Q: The target is a heavy-metal-associated domain-containing protein from Candidatus Scalindua sp.

Target sequence: MLKQKNITVEITGMSCASCAQKIESAIGNAEGVSESIVNFATRKATVTGSVSAEEIHKIIEDLSYSVVKDEALAVSEESSSPS

Starting antibody Fv, numbered sequentially along each chain: VH: QVQLQESGPGLVKPSETLSLTCTVSGGSISESNYAWGWIRQPPGKGLEWIGSISYSRTTFYNPSLKSRVTISVDTSKNQFSLKMNSMTAADTAVYYCARGPGGYLSGGRPYPKPNIKYWGQGTLVTVSS VL: QSALTQPPSVSGAPGQRVAISCTGSSANDIAGMLIHWYQQLPRTAPKLLIYGDSRRASGVPDRFSGSQSGTSASLVITGLQPEDEADYFCQSLDYSLNALVFGTGTKVTVL

Structure prediction before any mutation:
């Protein structure tokens, strides 16, 4: 049995409800995700599954949105080559 | 590592029921986080998703086929199956079984995941009198 | 009928760039959708190529790339090679139908 986690991520750059639906689907599509909710009004993704926060961040960033991170705020949109 | 193999009749008469089975090896059909599905392809044409059943036994069906399709699991044989009633010539196709990720919930509603990574070899089913 | 439309065929010489579009029935049909791409070599099952609009599946060369503008998605093959001759299908989850839908398919011919 895989270990379940509950992860909440704050997202910036969402301008419309279809953006929230797209991000929700992208996260829900990932391996190990059992629940994905993206709330446009609160700008938060709530994710349940065996997926890491790092993978969730990458999914969001690959769609050209940003994630609010304590440490990563210093690096999130300033580098030409994120990994 | 996981391998999927379709089995069943290659010829079905009009109005009869198609019954196909997919045997899973190199993995367990009871393993969580997967969904087991069927896709078909008429000769020379495109792909049509038929439906799937998740590890939690939630079923998803293509609305255009839902009235005549049933997908089920037999855990004791490590197999899942497709039954499709009222076959016609338009149902002639290669039928693939597949494993993808299990569905996800959003607001309590289940959704199928689209990433279909593991496919069987396909089996041609011809509907002819 | 499919909700995702692709050109029936595209062609290019080895080394060239080809692009395959995937569109819905209206300008905003795919804005909330994620587009996935499959390659189907002759007489084989489809193979997942791109997922989540732009992420390459494991083992897929860098010359394959995907993108989406909200009204159209695109699969681009650069440095076209003979082994890229295949059928390509876009695919997504249709939220209103709660169903997986495939595009109409595009045959890529390498000249």
């Amino acid at each position: 049995m895989l270990k379940q986690k509950n992860i909440t991520v704050e997202i910036t750059g969402m301008s419309c409800a279809s953006c929230a639906q797209k991000i929700e689907s992208a996260i829900g599509n990932a391996e190990g995700v059992s629940e994905s909710i993206v709330n446009f009004a609160t700008r938060k993704a709530t994710v349940t599954g065996s997926v890491s926060a790092e993978e969730i961040h990458k999914i969001i960033e690959d769609l050209s949105y940003s994630v609010v991170k304590d440490e990563a705020l210093a690096v999130s949109e300033e580098s030409s080559s994120p990994s | 590592q996981v391998q999927l193999q379709e089995s069943g009749p290659g010829l079905v008469k009009p109005s009869e029921t198609l019954s196909l089975t997919c045997t899973v090896s190199g993995g367990s059909i009871s393993e969580s986080n997967y969904a087991w599905g069927w896709i078909r392809q008429p000769p020379g044409k495109g792909l049509e998703w038929i439906g799937s059943i998740s590890y939690s036994r939630t079923t998803f069906y293509n609305p255009s086929l839902k009235s005549r399709v049933t997908i089920s699991v037999d855990t004791s044989k490590n197999q899942f199956s497709l039954k499709m009633n009222s076959m016609t010539a338009a149902d002639t196709a290669v039928y693939y079984c597949a494993r993808g990720p299990g569905g996800y919930l959003s607001g309590g509603r289940p959704y199928p995941k689209p990433n279909i990574k593991y496919w069987g070899q396909g089996t041609l089913v011809t509907v002819s009198s | 009928q499919s909700a995702l439309t692709q050109p029936p065929s595209v062609s290019g010489a080895p080394g060239q760039r080809v692009a395959i579009s995937c569109t819905g029935s209206s300008a905003n049909d795919i804005a909330g959708m994620l587009i996935h791409w499959y390659q189907q070599l002759p007489r084989t099952a489809p193979k997942l190529l791109i997922y989540g609009d732009s992420r390459r599946a494991s083992g897929v060369p860098d010359r394959f790339s995907g993108s989406q503008s909200g009204t159209s998605a695109s699969l681009v093959i650069t440095g076209l090679q003979p082994e890229d001759e295949a059928d390509y299908f876009c695919q997504s989850l249709d939220y209103s139908l709660n169903a997986l839908v495939f595009g109409t398919g595009t045959k890529v011919t390498v000249l």

A: Every structure and binding effect described here is a computational prediction, not a measurement.

Q: How does VH Y104W with VL R55L fare?

A: It ranks far lower than the starting design, which remains the template. VH Tyr104 in CDR-H3 rests against target Gly28 and Ser34, while VL Arg55 in CDR-L2 forms salt bridges with target Glu55 and Asp62. The variant cannot be placed reliably, but tryptophan may crowd the first site, and leucine offers no charge to the second.

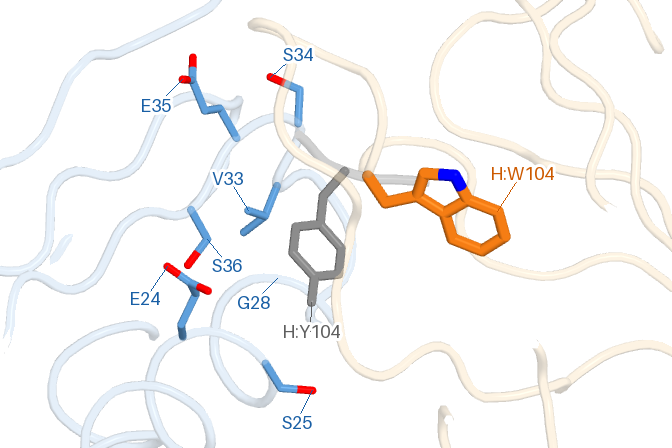
VH Y104W laid onto the template's pose near target Gly28 and Ser34, with the old side chain gray, the new one orange and target residues blue. In every panel, a dashed line is a polar contact in that particular model; the discussion ignores those that don't recur across predictions.

Q: What about VH Y104L with VL Y95M?

A: This pair ranks lower, and its binding geometry is uncertain. Both replacements trade flat rings for aliphatic side chains, one at target Gly28 and Ser34, the other where VL Tyr95 in CDR-L3 meets the target helix at Gln21 and Ser25. Either could be responsible.

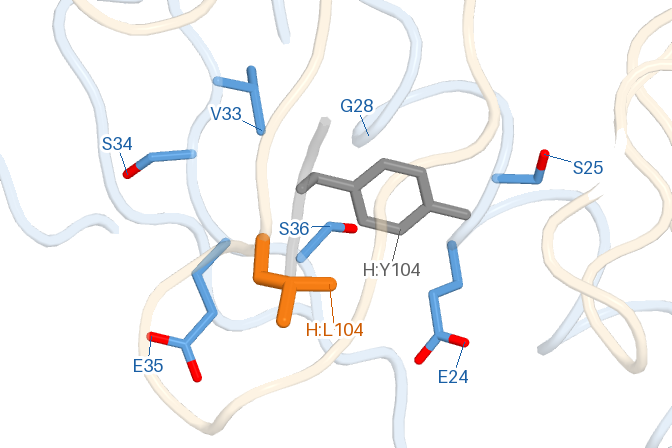
VH Y104L laid onto the template's pose beside target Gly28 and Ser34.

Q: And VH G107I with VL L34Y?

A: The variant ranks far lower. In the template, VH Gly107 only grazes target Ile37, and VL Leu34 in CDR-L1 nestles against target Lys22, Ser25 and Ala26. No dependable model emerges; tyrosine may be too large there, or branched isoleucine may restrict CDR-H3.

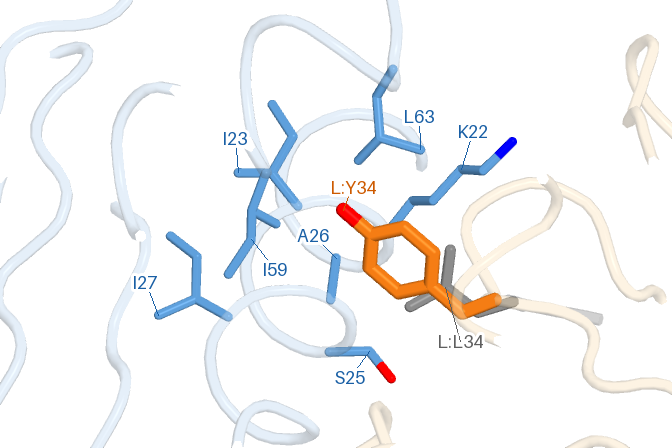
VL L34Y laid onto the template's pose near target Lys22, Ser25 and Ala26.

Q: What happens with VH N33L/S106R/N115E?

A: It ranks lower, with no clear docking position. VH Asn33 has no lasting target contact and VH Asn115 merely brushes target Asn29, but VH Ser106 hydrogen-bonds to target Glu24 and the backbone of Ser36. Although arginine could pair with glutamate, it may be too long for a site that fits serine.

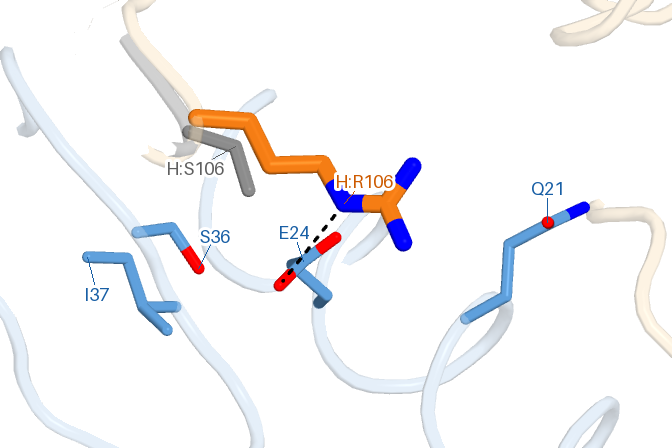
VH S106R near target Glu24 and Ser36.

Q: How about VH K113W with VL R55Y?

A: Together they rank far lower. VH Lys113 in CDR-H3 hydrogen-bonds to the backbone of target Gly28, Ala30 and Val33, where a helix gives way to a loop. Exposed carbonyls at a helix end suit lysine's charged tip, which tryptophan cannot mimic. VL Arg55's charge goes too, and the resulting complex is too uncertain to separate these losses.

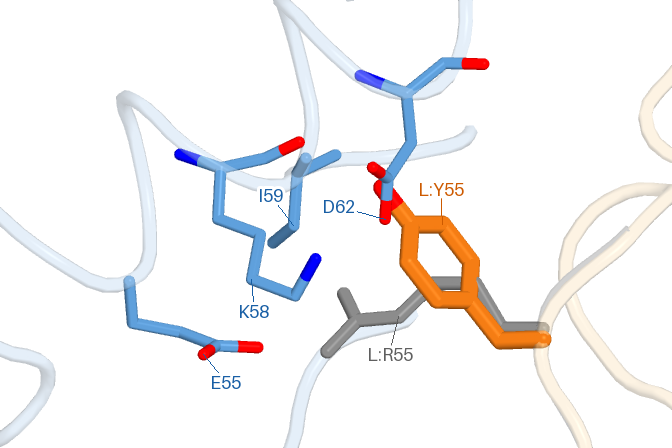
VL R55Y laid onto the template's pose near target Glu55 and Asp62.

Q: Where does VH S106I with VL L34Y land?

A: It ranks far lower and finds no convincing orientation. Isoleucine lacks the hydroxyl that VH Ser106 offers target Glu24. Tyrosine again replaces VL Leu34 against the target helix, so crowding remains plausible, though unproven.

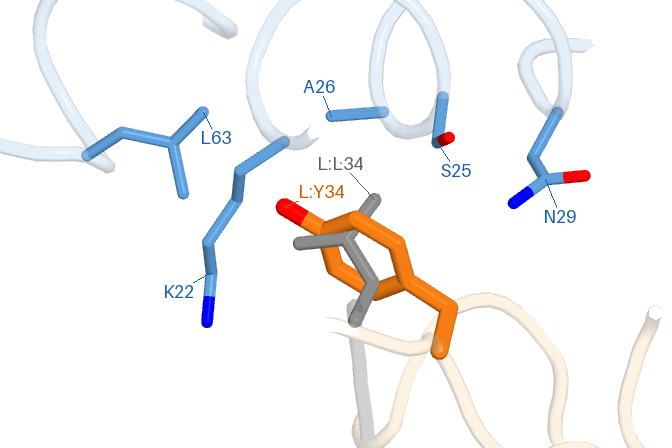
VL L34Y near target Lys22, Ser25 and Ala26.

Q: What does VL A57P/Y95G do?

A: It ranks higher and becomes the template. VL position 57 in CDR-L2 makes no steady target contact before or after, and VL Gly95 gives up the tyrosine's packing against target Gln21 and Ser25. The contacts do not explain the gain, though they suggest that this ring is dispensable.

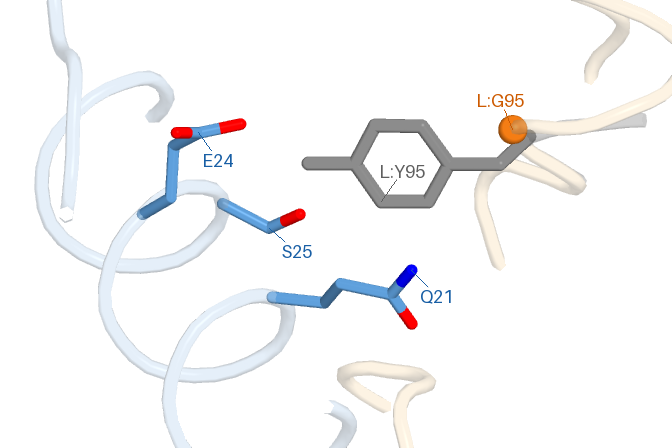
VL Y95G beside target Gln21, Glu24 and Ser25.

Q: On that template, what about VL S54G/R55Y?

A: That ranks far lower, without a trustworthy model of the complex. VL Ser54 only skims target Asp62. VL Arg55 sits near the like charge of target Lys58, but its salt bridges to Glu55 and Asp62 probably outweigh that repulsion, and tyrosine cannot form them. Glycine may also loosen CDR-L2.

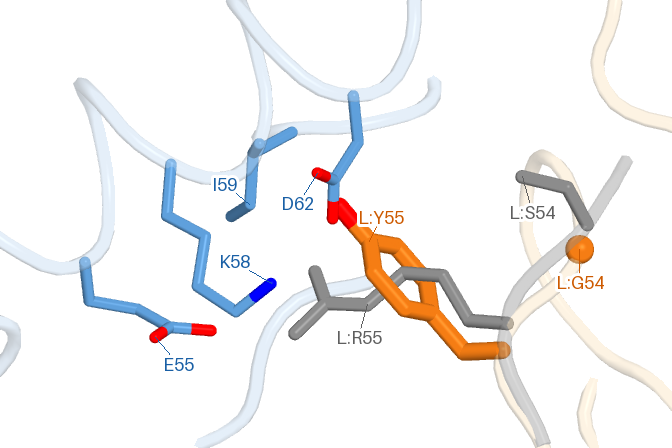
VL S54G/R55Y laid onto the template's pose near target Glu55, Lys58 and Asp62.

Q: What comes of VH L105R/G107Y with VL G32Y?

A: The combination ranks higher, and all three replacements enter the template. VH Arg105 loses leucine's packing on target Glu35 but keeps the backbone hydrogen bonds to the target strand at Ser34 and Ser36. Where the glycines made only glancing contact, VH Tyr107 now leans on target Ile37, and VL Tyr32 in CDR-L1 covers target Cys16, Ser18 and Cys19.

Nearby, VH Tyr104 gains packing on target Ser34 and VH Ser106 on Glu24, and the VL Ala31 backbone hydrogen-bonds to target Lys22, while VH Lys113 stops packing on Gly28. Broader coverage may explain the gain, but no replacement can be credited alone.

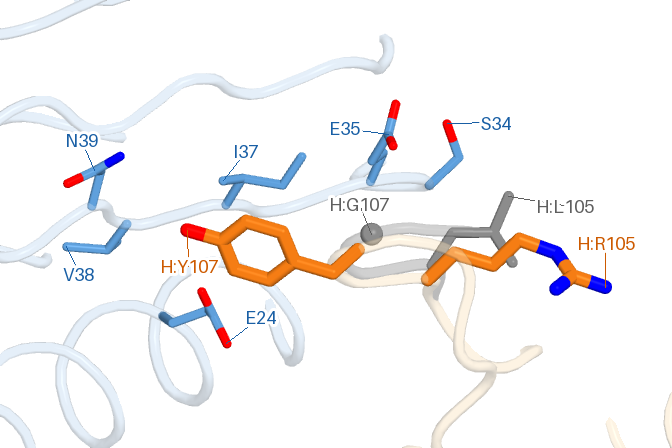
VH L105R/G107Y along target Ser34, Glu35 and Ile37.

Q: How does VH S106W/P114G with VL D53R compare?

A: It ranks far lower, and its placement is unresolved. Tryptophan puts a bulky ring in VH Ser106's polar site, and glycine removes the VH Pro114 ring that rests on target Asn29. VL Asp53 forms a salt bridge with target Lys22, so arginine would be expected to turn attraction into repulsion.

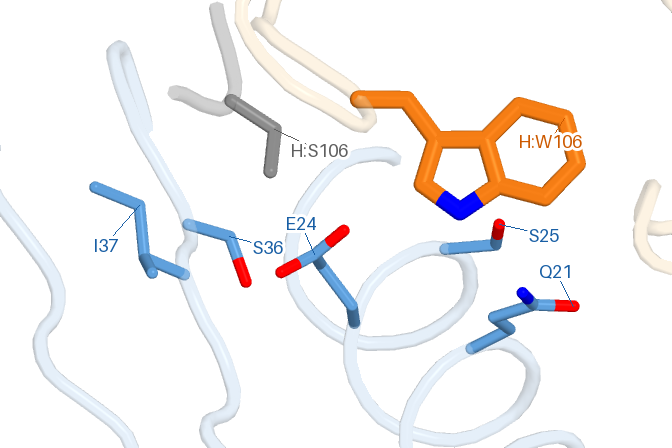
VH S106W near target Glu24 and Ser36.

Q: And VH Y104S with VL D53G?

A: This variant also ranks far lower. Serine is probably too short to cover target Gly28, Ser34 and Ser36 as VH Tyr104 does, and glycine removes VL Asp53's charge pairing with target Lys22. No reliable structure shows which matters more.

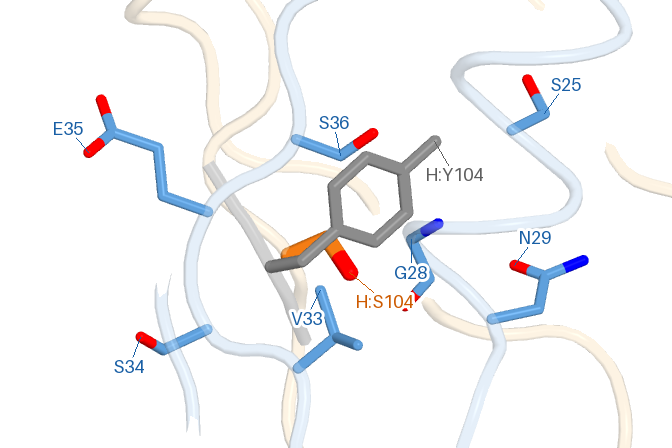
VH Y104S laid onto the template's pose near target Gly28, Ser34 and Ser36.

Q: What is the result for VH R105H with VL R55I?

A: It ranks far lower. VH His105 preserves the backbone hydrogen bonds to target Ser34 and Ser36, while VL Ile55 loses the salt bridge to target Asp62 and makes no lasting contact. That points toward VL Arg55, although histidine may contribute.

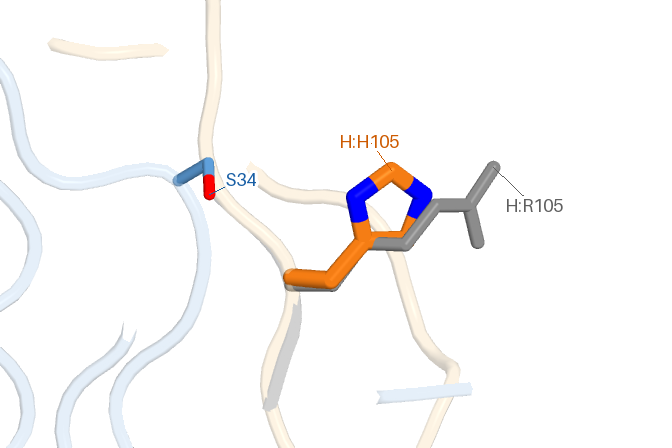
VH R105H beside target Ser34.

Q: What about VH P101N with VL G95Y?

A: It ranks about level with the template, so neither replacement is kept. VH Asn101 in CDR-H3 brushes target Asn29, where proline had no steady contact, and VH Asn115 gains a hydrogen bond to that residue. VL Tyr95 again lies against target Gln21 and Ser25. These added contacts bring no clear predicted benefit.

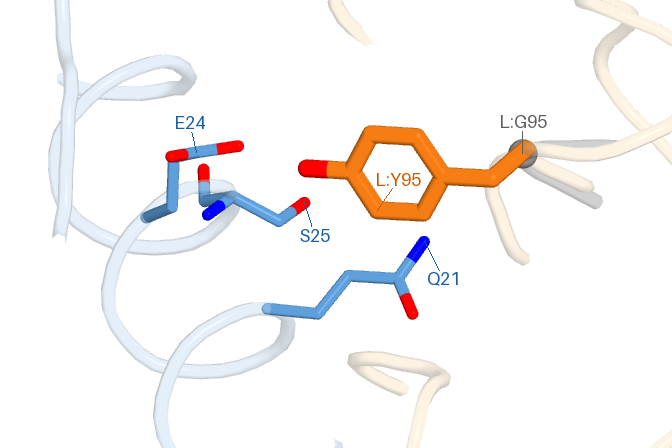
VL G95Y beside target Gln21, Glu24 and Ser25.

Q: How does VH Y104F/P114Y do?

A: The pair ranks far lower. VH Phe104 still covers target Gly28, Ser34 and Ser36, and VH Tyr114 swaps proline's packing on target Asn29 for a backbone hydrogen bond. The contacts hardly explain such a drop. The lost hydroxyl could matter, or proline may help hold CDR-H3 in shape.

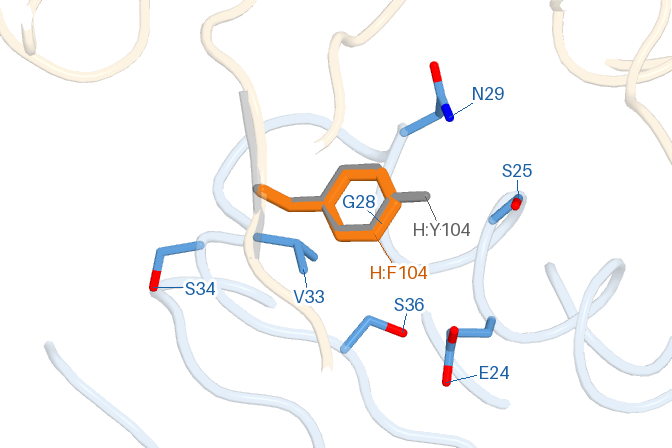
VH Y104F near target Gly28, Ser34 and Ser36.

Q: And VH Y104N/S106Y?

A: It ranks far lower, with no credible binding arrangement. Asparagine removes the ring over target Gly28, Ser34 and Ser36, while tyrosine enlarges the side chain facing target Glu24. Tyrosine retains a hydroxyl, but probably holds it too far out to stand in for VH Ser106.

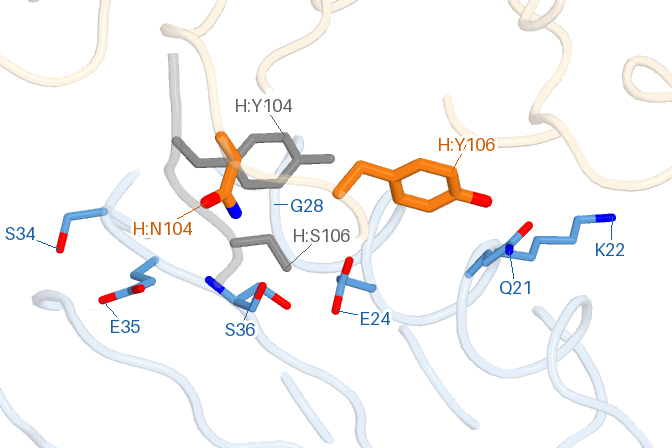
VH Y104N/S106Y near target Glu24, Gly28, Ser34 and Ser36.

Q: What happens when VH P101N is paired with VL Y32K?

A: This one ranks higher, and both replacements join the template. VH Asn101 now rests against Glu31 in the target's loop, a contact proline lacked. VL Lys32 gives up the ring's packing on target Cys16, Ser18 and Cys19 and only grazes Ser18, Gln21 and Lys22. VH Ser106's packing on target Glu24 and VL Ala31's hydrogen bond to Lys22 also disappear. The Glu31 contact may help, but these changes do not clearly account for the gain.

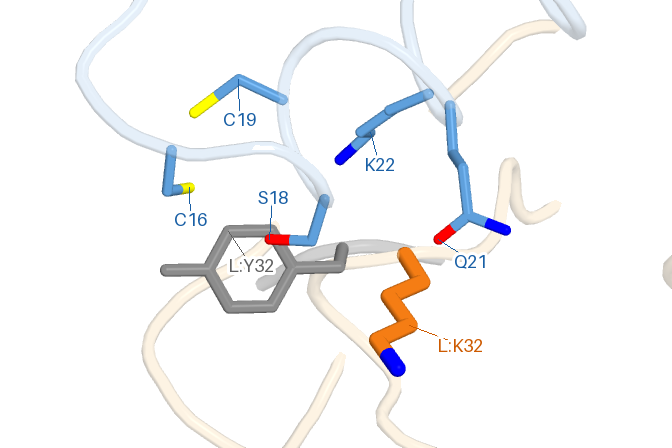
VL Y32K near target Ser18, Gln21 and Lys22.

Q: How does VH G103Y with VL G95Y fare?

A: It ranks higher and becomes the template. VH Tyr103 in CDR-H3 only brushes target Val33, as glycine did. VL Tyr95 regains its packing on target Gln21 and Ser25 and now also hydrogen-bonds to Glu24. VH Tyr104 gains packing on target Ser36 and VH Ser106 on Glu24, while VH Asn115 hydrogen-bonds to target Asn29. The bond to Glu24, absent from the level-ranking G95Y variant, may help, as may a reshaped CDR-H3; neither replacement is isolated.

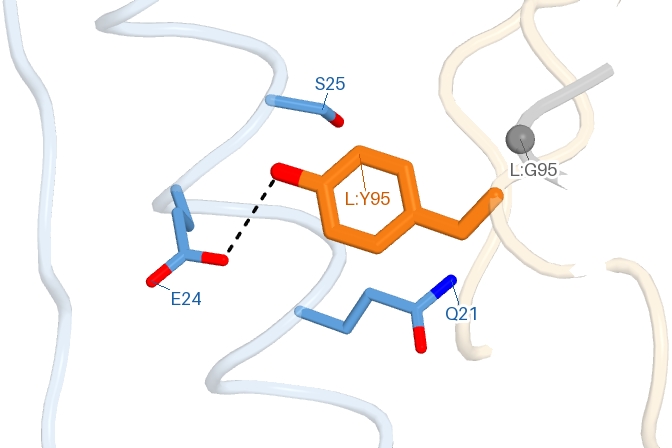
VL G95Y with target Gln21, Glu24 and Ser25.

Q: Which design is best overall?

A: That latest template, which ranks far higher than the start and has a confidently predicted interface. It carries VH P101N/G103Y/L105R/G107Y and VL G32K/A57P, with VL Tyr95 restored.

Final sequence: VH: QVQLQESGPGLVKPSETLSLTCTVSGGSISESNYAWGWIRQPPGKGLEWIGSISYSRTTFYNPSLKSRVTISVDTSKNQFSLKMNSMTAADTAVYYCARGNGYYRSYGRPYPKPNIKYWGQGTLVTVSS VL: QSALTQPPSVSGAPGQRVAISCTGSSANDIAKMLIHWYQQLPRTAPKLLIYGDSRRPSGVPDRFSGSQSGTSASLVITGLQPEDEADYFCQSLDYSLNALVFGTGTKVTVL

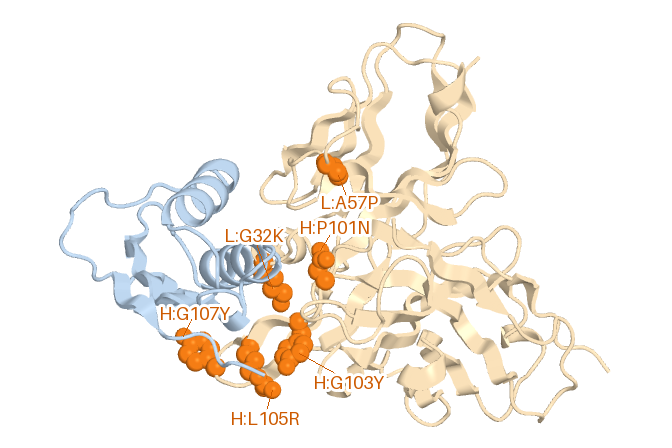
The whole final complex, with the target pale blue, the binder pale orange and side chains that differ from the start as orange spheres.

Q: What does this target want from a binder?

A: The predictions favor a CDR-H3 that pairs its backbone with the target strand at Ser34 and Ser36 through VH position 105, where leucine and arginine both serve. Around it they favor VH Tyr104 over target Gly28, a small hydroxyl at VH Ser106 for Glu24, and VH Tyr107 against Ile37. VH Lys113 supplies a positive tip for the backbone at the target's helix end, while VH Pro114 and Asn115 meet target Asn29.

On VL, they favor complementary charges, with Asp53 facing target Lys22 and Arg55 facing target Glu55 and Asp62. VL Gln68, in the framework, also hydrogen-bonds to target Lys22, and VL Leu34 fits against target Ala26. VL positions 32 and 95 appear more tolerant, ending with lysine against target Ser18 and Gln21 and a tyrosine that reaches target Glu24.

The predictions argue against enlarging VH Ser106 or VL Leu34, replacing VH Tyr104, Lys113 or Pro114, and removing or reversing the charges at VL Asp53 and Arg55. Since every variant combines replacements, these preferences remain inferences.